Engineer: The target is a TIGR00299 family protein.

Target sequence: MSSEVYSYLYEKILSEGALDVYTESIFMKKNRPAIKISVLCEVEDLEKFVDILILETSTFGVRYTKYNRAKIDREFREISTPYGNITVKLGYYKGSLIKVSPEYEQCKQMSKDNKVPIITIFNNINFFIQQEFKPNLLT

Starting binder: GSSRVFITLSYDEDDDSWQLYIEYDGVEVLIKVDGDEVEVEKDGDGEISDEFWEIILLFLDKIDDDDVKTQILSALIALSS

Backbone model:
């Protein structure tokens, strides 16, 4: 998770009326890197912050549980880019497109084929994804 | 009751595990999920009030995995008896 995403979450949650917010990088079970976000809010505002947290972090298995994705509809599409064709996975929540992800192994192969760092491939593919799909990051 | 609630959400970037900590009115609940494994802890003085249950249910309503949701509810009910 980049520092820009932390800053965005921090500012979004405060602007929506939270009393305080903290973000930090931590390690969880099995020494896995993780993100920690803490929110202090009025109880009447809580449902709003639950919605923000779910959509921005994809927590509670909404998009990323490997065993159950019943509330997220998925679609695969092929898109053309200057580096070649790539398969992207589209994730929907409550009918809204909230995530589009390129296939990592295809990005890796494009990096080798074009002699361009993989991070550059990933950033450029995400640019074409935004132009093609314009996913909603918030509900 | 209290007018304020404190929430901490921790998750790994692979979305394989997460933790939810809620503090409300002096009572603390910690829910840890790792795949299909669920652990729940309760701390603080007192029982989980009706108001706190409403708070917890807001989060449970957002969980996609019915098996995980059921395990969390069962553990919380056991801790409240």
């Amino acid at each position: 998770m980049s520092s820009e995403v932390y800053s965005y979450l921090y500012e979004k949650i405060l602007s929506e009326g939270a009393l305080d917010v903290y973000t930090e990088s931590i390690f969880m079970k099995k020494n896995r890197p993780a993100i920690k976000i803490s929110v202090l809010c009025e109880v009447e505002d809580l449902e709003k912050f639950v919605d923000i947290l779910i959509l921005e972090t994809s927590t509670f298995g909404v998009r990323y549980t490997k065993y159950n994705r019943a509330k997220i509809d998925r679609e695969f599409r092929e898109i053309s880019t200057p580096y070649g064709n790539i398969t992207v996975k589209l994730g929907y929540y409550k009918g809204s497109l909230i995530k589009v992800s390129p296939e990592y192994e295809q990005c890796k192969q494009m990096s080798k084929d074009n002699k361009v760092p993989i991070i550059t491939i990933f950033n450029n593919i995400n640019f074409f994804i935004q132009q093609e799909f314009k996913p909603n990051l918030l509900t | 009751g209290s007018s304020r609630v404190f929430i901490t959400l921790s998750y790994d970037e692979d979305d394989d595990s997460w933790q939810l900590y809620i503090e409300y009115d002096g009572v603390e609940v910690l829910i840890k999920v790792d795949g299909d494994e669920v652990e729940v802890e309760k701390d603080g003085d007192g029982e989980i009030s009706d108001e706190f249950w409403e708070i917890i249910l807001l989060f449970l309503d957002k969980i996609d995995d019915d098996d995980v949701k059921t395990q969390i509810l069962s553990a919380l009910i056991a801790l409240s008896s």

Analyst: Every structure and outcome here is a prediction, and none rests on measured binding.

Engineer: Binder Leu9 pairs backbones with target Ile37 and packs against Thr59 and Phe60, while binder Glu39 grazes target Lys29. Which direction does binding move with Leu9Lys and Glu39Met?

Analyst: Sharply downward, in the prediction, and no reliable pose emerges. Burying a charged lysine beside the target's Phe60 is a likely cost, though the two substitutions can't be separated.

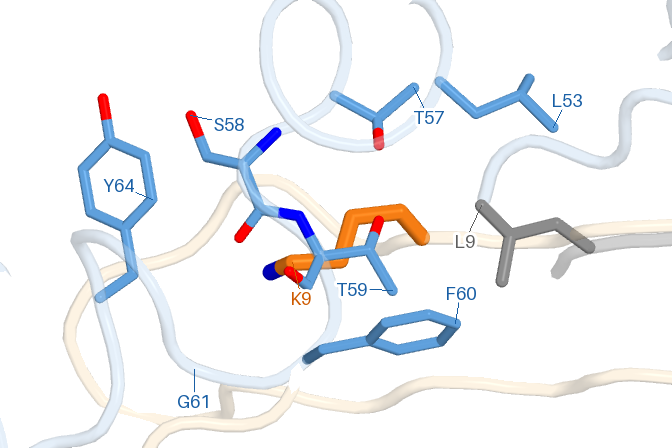
Leu9Lys near target Thr59 and Phe60, with the old side chain gray, the new one orange and target residues blue. The close-ups each come from a single predicted structure, whose polar contacts are dashed; the text goes by what most predictions agree on, which may be fewer bonds.

Engineer: Binder Val5 pairs with target Cys41 and nestles against Val43 and Leu46. Binder Thr8 touches target Lys36 and hydrogen-bonds to Ser38. I only have budget for mutants that improve binding. Does Val5Phe with Thr8Val qualify?

Analyst: It doesn't; predicted binding plunges, leaving no trustworthy pose. Phenylalanine may crowd position 5, and valine lacks threonine's hydroxyl for hydrogen bonding.

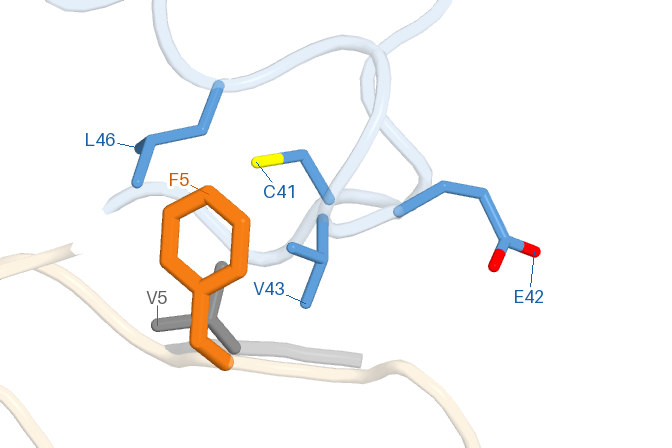
Val5Phe beside target Cys41, Val43 and Leu46.

Engineer: Rank Thr8Trp, Leu9Thr, Trp18Val and Phe59Trp against the working design. Binder Thr8 bonds to target Ser38, and the other three all touch target Phe60.

Analyst: The working design is predicted to bind far more strongly, and the mutant can't be placed with confidence. Shrinking two side chains around the target's Phe60 while enlarging another probably disrupts their fit.

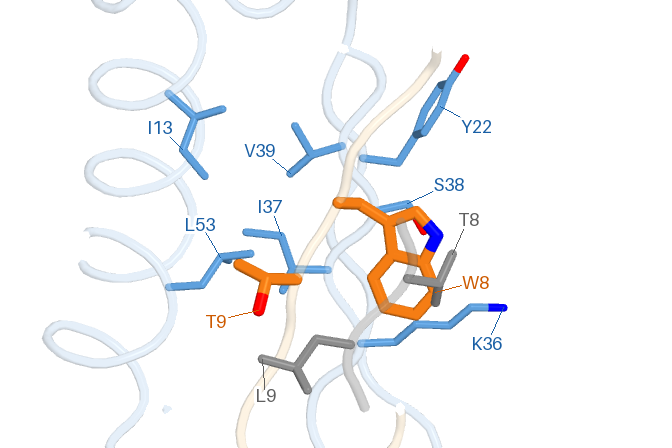
Leu9Thr and Thr8Trp near target Lys36, Ile37 and Ser38.

Engineer: How do Leu9Val and Leu20Lys look for binding? Binder Leu9 rests on target Thr59 and Phe60, and binder Leu20 just brushes that phenylalanine.

Analyst: Very poor; modelled binding collapses, without a dependable pose. Valine may not reach as far as leucine, and lysine could bring charge into greasy surroundings.

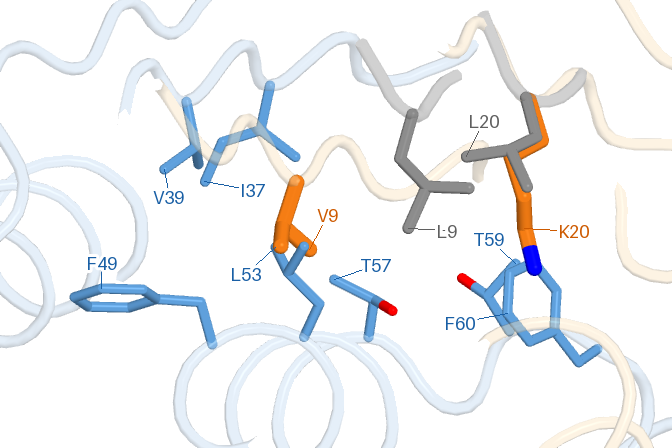
Leu9Val and Leu20Lys near target Ile37, Thr59 and Phe60.

Engineer: Binder Asp12 forms a salt bridge with target Arg32, and binder Ser17 skims target Met28. Which way does binding go with Asp12Ser and Ser17Ala?

Analyst: Upward, as computed, so both enter the working design. Ser12 still touches the target's Arg32, and Ala17 lies lightly against it and Met28. Binder Asp14 takes over the salt bridge, and binder Glu13 gains a backbone hydrogen bond to target Pro33. The loop seems to settle better, despite binder Ser10 losing target Met28.

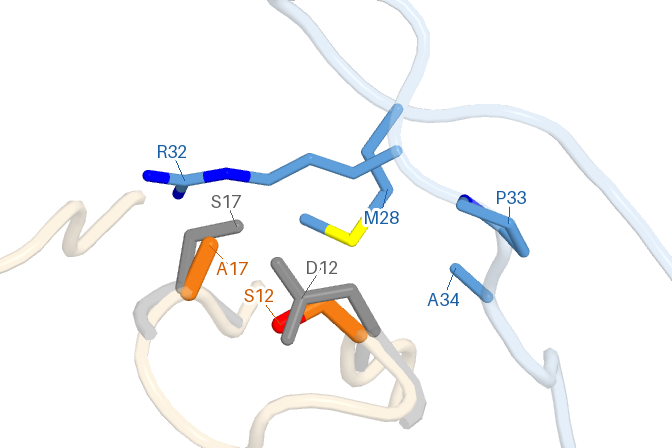
Asp12Ser and Ser17Ala near target Met28, Arg32 and Pro33.

Engineer: Binder Val5 sits against target Cys41, Val43 and Leu46, and binder Ser12 against target Arg32. Would Val5Tyr with Ser12Tyr earn a place in my budget?

Analyst: No; expected binding drops steeply, and no credible pose remains. A second ring at position 5 suggests crowding there, but tyrosine could also upset the binder's loop at 12.

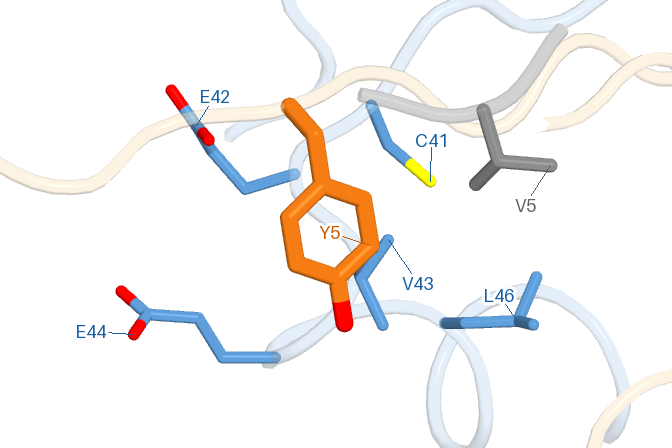
Val5Tyr beside target Cys41, Val43 and Leu46.

Engineer: Binder Leu57 touches target Tyr104 and Ile118. Binder Lys62 lies across target Val50 and Ile54 and pairs with Asp51. Which binds more strongly, Leu57His with Lys62Arg or the working design?

Analyst: The mutant appears stronger in the model, and both substitutions carry forward. His57 hydrogen-bonds to target Tyr104 and touches Lys108 and Ile118. Arg62 keeps lysine's contacts and adds a salt bridge to target Glu47, plausibly because its broad charged tip can span two acids. Either could explain the gain.

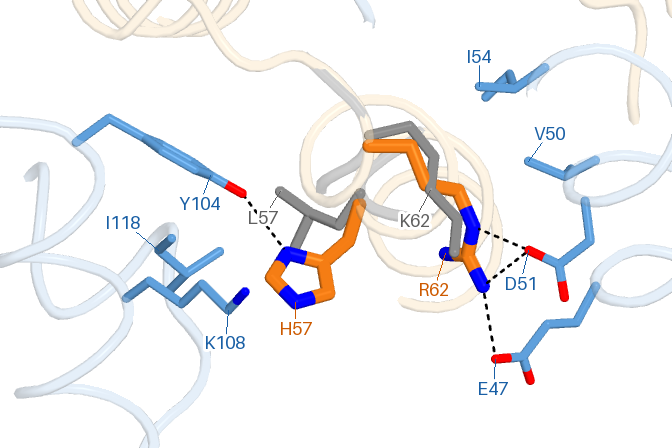
Lys62Arg and Leu57His with target Glu47, Asp51 and Tyr104.

Engineer: Binder Phe6 covers target Tyr22, Ser38, Val39 and Leu40, and binder Leu9 now packs against target Leu53 and Phe60. What is the outlook for Phe6Tyr with Leu9Gln?

Analyst: Poor; predicted binding deteriorates badly, with no convincing pose. Both add polarity. Every replacement of Leu9 so far accompanies a large loss, suggesting that both its length and its nonpolar character matter.

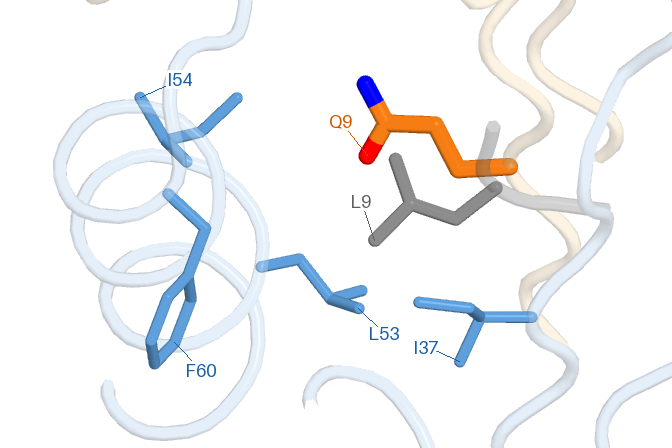
Leu9Gln near target Ile37, Leu53 and Phe60.

Engineer: Binder Ser10 touches target Lys36, while binder Lys32 has no lasting contact. Where do Ser10Ala and Lys32Glu take binding?

Analyst: Nowhere; the prediction stays about flat, so neither is kept. Ala10 still touches the target's Lys36, and binder Glu32 and Glu39 both form salt bridges with target Lys29. Such pairs may gain little over interacting with water.

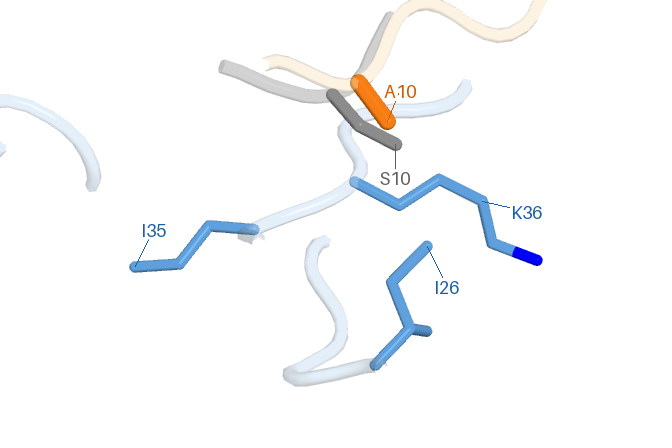
Ser10Ala near target Ile26, Ile35 and Lys36.

Engineer: Binder Arg4 touches target Leu19, and binder Trp53 touches target Ile119. Binder Val5 and Thr8 still meet target Cys41 and Ser38. Are Arg4Val, Val5Ala, Thr8Ile and Trp53Phe worth funding together?

Analyst: They aren't; computed binding falls a long way. Val4 moves to target Leu40, and Phe53 retains target Ile119. Ala5 keeps its backbone bond but loses packing against target Cys41, while Ile8 cannot hydrogen-bond to target Ser38. The binder's Ser3 and Arg62 also lose polar contacts, so several losses may add up.

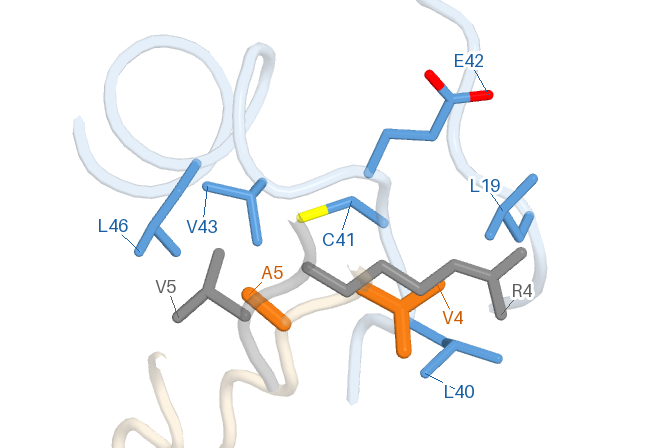
Val5Ala and Arg4Val near target Leu19, Leu40 and Cys41.

Engineer: Rank Asp34Thr, Leu58Gln, Arg62Asn and Lys69Gly against the working design. Binder Asp34 pairs with target Lys30 and Arg32, Arg62 with target Glu47 and Asp51, and Lys69 with target Glu105. Binder Leu58 leans on target Leu46 and Glu47.

Analyst: The working design is far stronger by prediction, and the mutant's pose is unresolved. Three complementary charges disappear, a nonpolar contact turns polar, and glycine may loosen a binder helix. No single cause stands out.

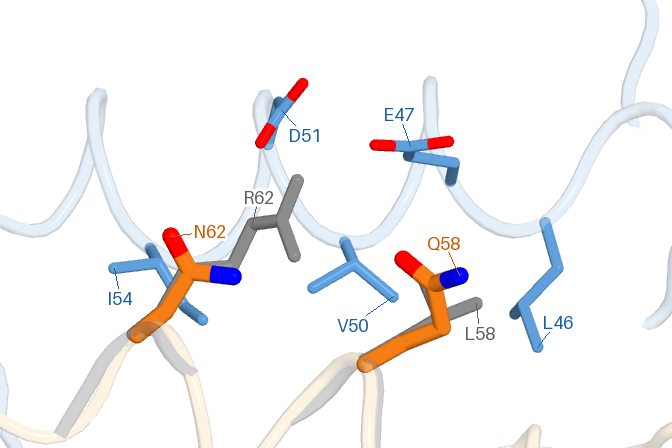
Arg62Asn and Leu58Gln near target Leu46, Glu47 and Asp51.

Engineer: Binder Arg62 bridges those two target acids, and binder Ile63 grazes target Gly61. How do Arg62Trp and Ile63Gln look?

Analyst: Poor; modelled binding weakens. Trp62 packs against target Ile54, Phe60 and Arg63, while Gln63 only brushes target Lys71. The new packing probably can't repay the lost salt bridges.

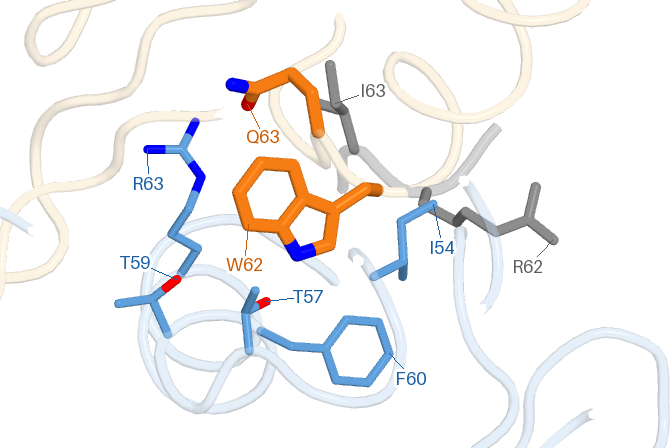
Arg62Trp and Ile63Gln near target Ile54, Phe60 and Arg63.

Engineer: Binder Asp64 touches target Val62, and binder Asp67 pairs with target Arg74 and Lys89. Which direction does binding move with Asp64Glu and Asp67Ala?

Analyst: It stays roughly level in the prediction, and the working design stands. Glu64 makes only glancing contact, Ala67 makes no steady contact, and binder His57 loses its bond to target Tyr104. These contacts seem dispensable here.

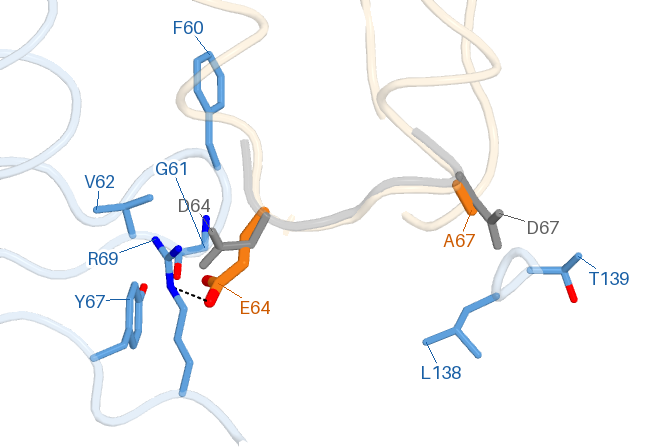
Asp64Glu and Asp67Ala with target Phe60, Gly61 and Val62.

Engineer: Binder Phe6 covers target Tyr22 and Leu40, and Glu13 meets target Met1 and Pro33. Binder Asp16 pairs with target Arg32, and Ser74 skims target Phe122. Does Phe6Ile, Glu13Tyr, Asp16Tyr and Ser74Val qualify as an improvement?

Analyst: It doesn't; expected binding is about flat. Tyr13 adds contacts with target Tyr6, Ala34 and Phe122. However, Ile6 retains only target Leu40, Tyr16 touches target Arg32 without a salt bridge, and Val74 makes no stable contact. Gains and losses may cancel.

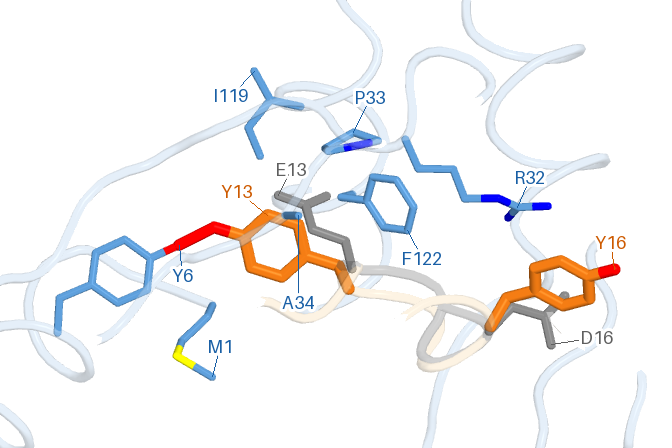
Glu13Tyr and Asp16Tyr with target Tyr6, Arg32 and Pro33.

Engineer: Binder Val5 and Leu58 both pack against target Leu46, with Leu58 also reaching target Glu47. Which ranks higher, Val5Met with Leu58Phe or the working design?

Analyst: The working design, by a wide predicted margin. Met5 keeps valine's partners, but Phe58 loses target Glu47, and binder Ile7 loses target Leu46. The extra bulk may pry that cluster apart, although these modest contact changes hardly explain so large a drop.

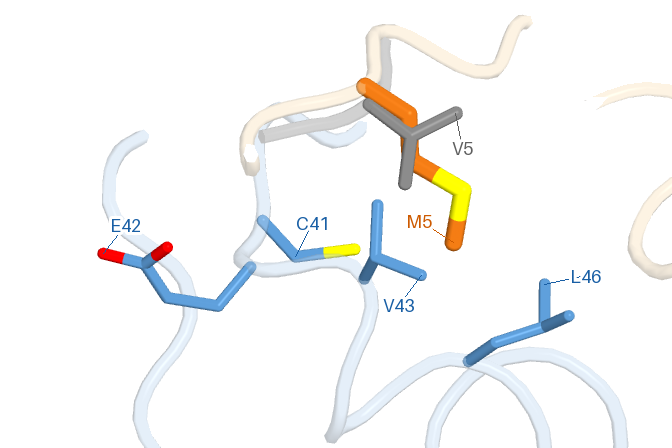
Val5Met beside target Cys41, Val43 and Leu46.

Engineer: With binder Val5 against target Cys41, Val43 and Leu46, and binder Thr70 bonded to target Pro102's backbone, how does Val5Phe with Thr70Ser look?

Analyst: Very poor; computed binding deteriorates sharply. Ser70 preserves its bond and adds target Phe122. Phe5 adds target Glu42, but binder Ile7 again loses target Leu46. Larger and smaller replacements for Val5 all accompany large losses, hinting at a close fit, though none comes alone.

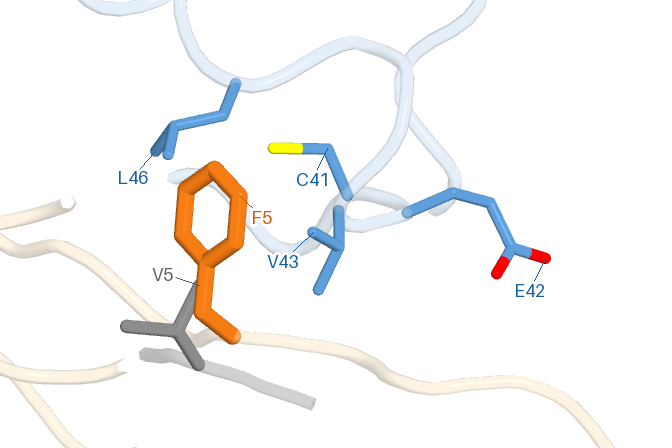
Val5Phe beside target Cys41, Glu42, Val43 and Leu46.

Engineer: Binder Thr8 bonds to target Ser38, and Ser10 touches target Lys36. Binder Tyr11 pairs with target Ile35 and touches Thr57 and Thr59, while binder Asp43 has no regular partner. Which way do Thr8Ser, Ser10Ala, Tyr11Val and Asp43Ser move binding?

Analyst: Upward, by prediction, and all four join the working design. Ser8 keeps the hydrogen bond, Ala10 stays on target Lys36, Val11 retains only target Thr59, and Ser43 remains free. Binder Glu39 gains a salt bridge to target Lys29, while binder Asp16 loses one to target Arg32. The contacts don't explain the gain; perhaps smaller side chains let the strand seat more easily.

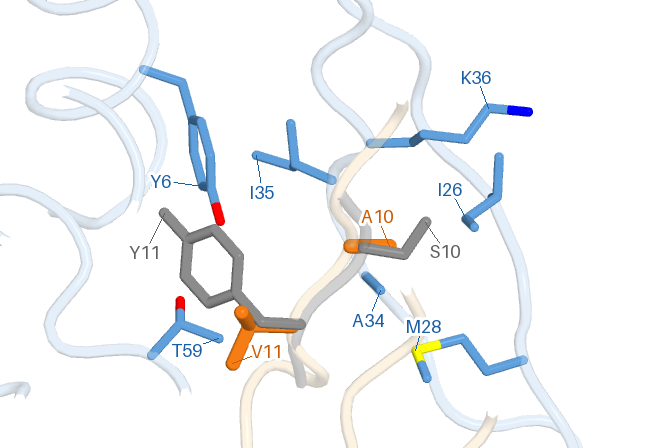
Tyr11Val and Ser10Ala near target Ile35, Lys36 and Thr59.

Engineer: Binder Gln19 touches target Met28, and binder Leu58 touches target Leu46 and Glu47. Do Gln19Glu and Leu58Ile make the budget?

Analyst: They don't; modelled binding hardly changes. Both retain their partners, and Ile58 adds target Val50. Side chains of similar size appear interchangeable here.

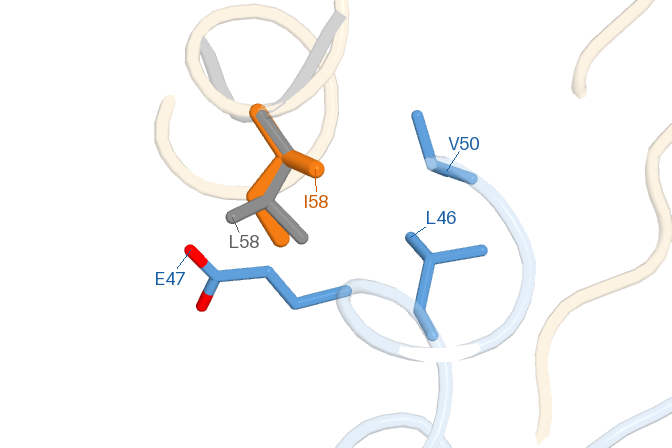
Leu58Ile beside target Leu46, Glu47 and Val50.

Engineer: Binder Ile7 packs against target Val39, Leu46 and Leu53, and Ile63 against target Phe60. Binder Asp14 and Asp15 pair with target Arg32 and Arg63, respectively. Rank Ile7Tyr, Asp14Tyr, Asp15Gln and Ile63Trp against the working design.

Analyst: The working design is predicted to bind more strongly. The pose shifts, though Tyr7 keeps its partners. Tyr14 and Gln15 forfeit their salt bridges, with binder Asp16 picking up target Arg32. Trp63 moves to target Arg63, and binder Trp18 and Phe59 also leave target Phe60. Uncovering that ring plausibly contributes.

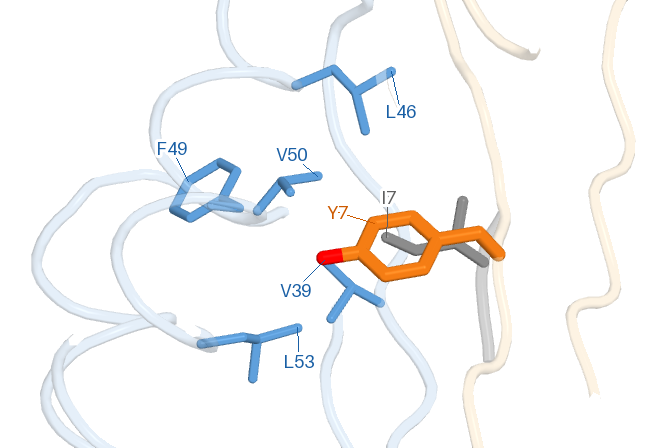
Ile7Tyr among target Val39, Leu46 and Leu53.

Engineer: Which design comes out best overall?

Analyst: The one carrying Thr8Ser, Ser10Ala, Tyr11Val, Asp12Ser, Ser17Ala, Asp43Ser, Leu57His and Lys62Arg. It is predicted to bind far better than the start, with a confidently modelled interface.

Final binder: GSSRVFISLAVSEDDDAWQLYIEYDGVEVLIKVDGDEVEVEKSGDGEISDEFWEIIHLFLDRIDDDDVKTQILSALIALSS

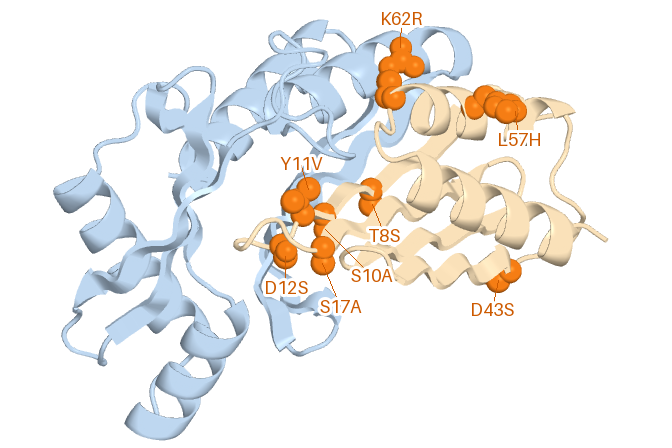
The final complex, with the target pale blue, the binder pale orange and side chains that differ from the start as orange spheres.

Engineer: What does this target want from a binder?

Analyst: The predictions favor a strand whose backbone pairs with target Cys41, Val39 and Ile37 through binder Val5, Ile7 and Leu9, all aliphatic. They favor a small hydroxyl-bearing side chain at binder position 8 for target Ser38, and accept compact residues at 10 to 12.

Binder Trp18, Phe59 and Ile63 should cover target Phe60, with leucine or isoleucine at 58 against target Leu46. Around that nonpolar core, the predictions favor binder Arg62 between target Glu47 and Asp51, and binder acids facing target Lys30, Arg32 and Arg63.

Since every mutant combines substitutions, individual effects remain inferences. On that basis, avoid resizing binder Val5, shortening Leu9 or making it polar, putting nonpolar side chains at 8, and removing the charge at 62.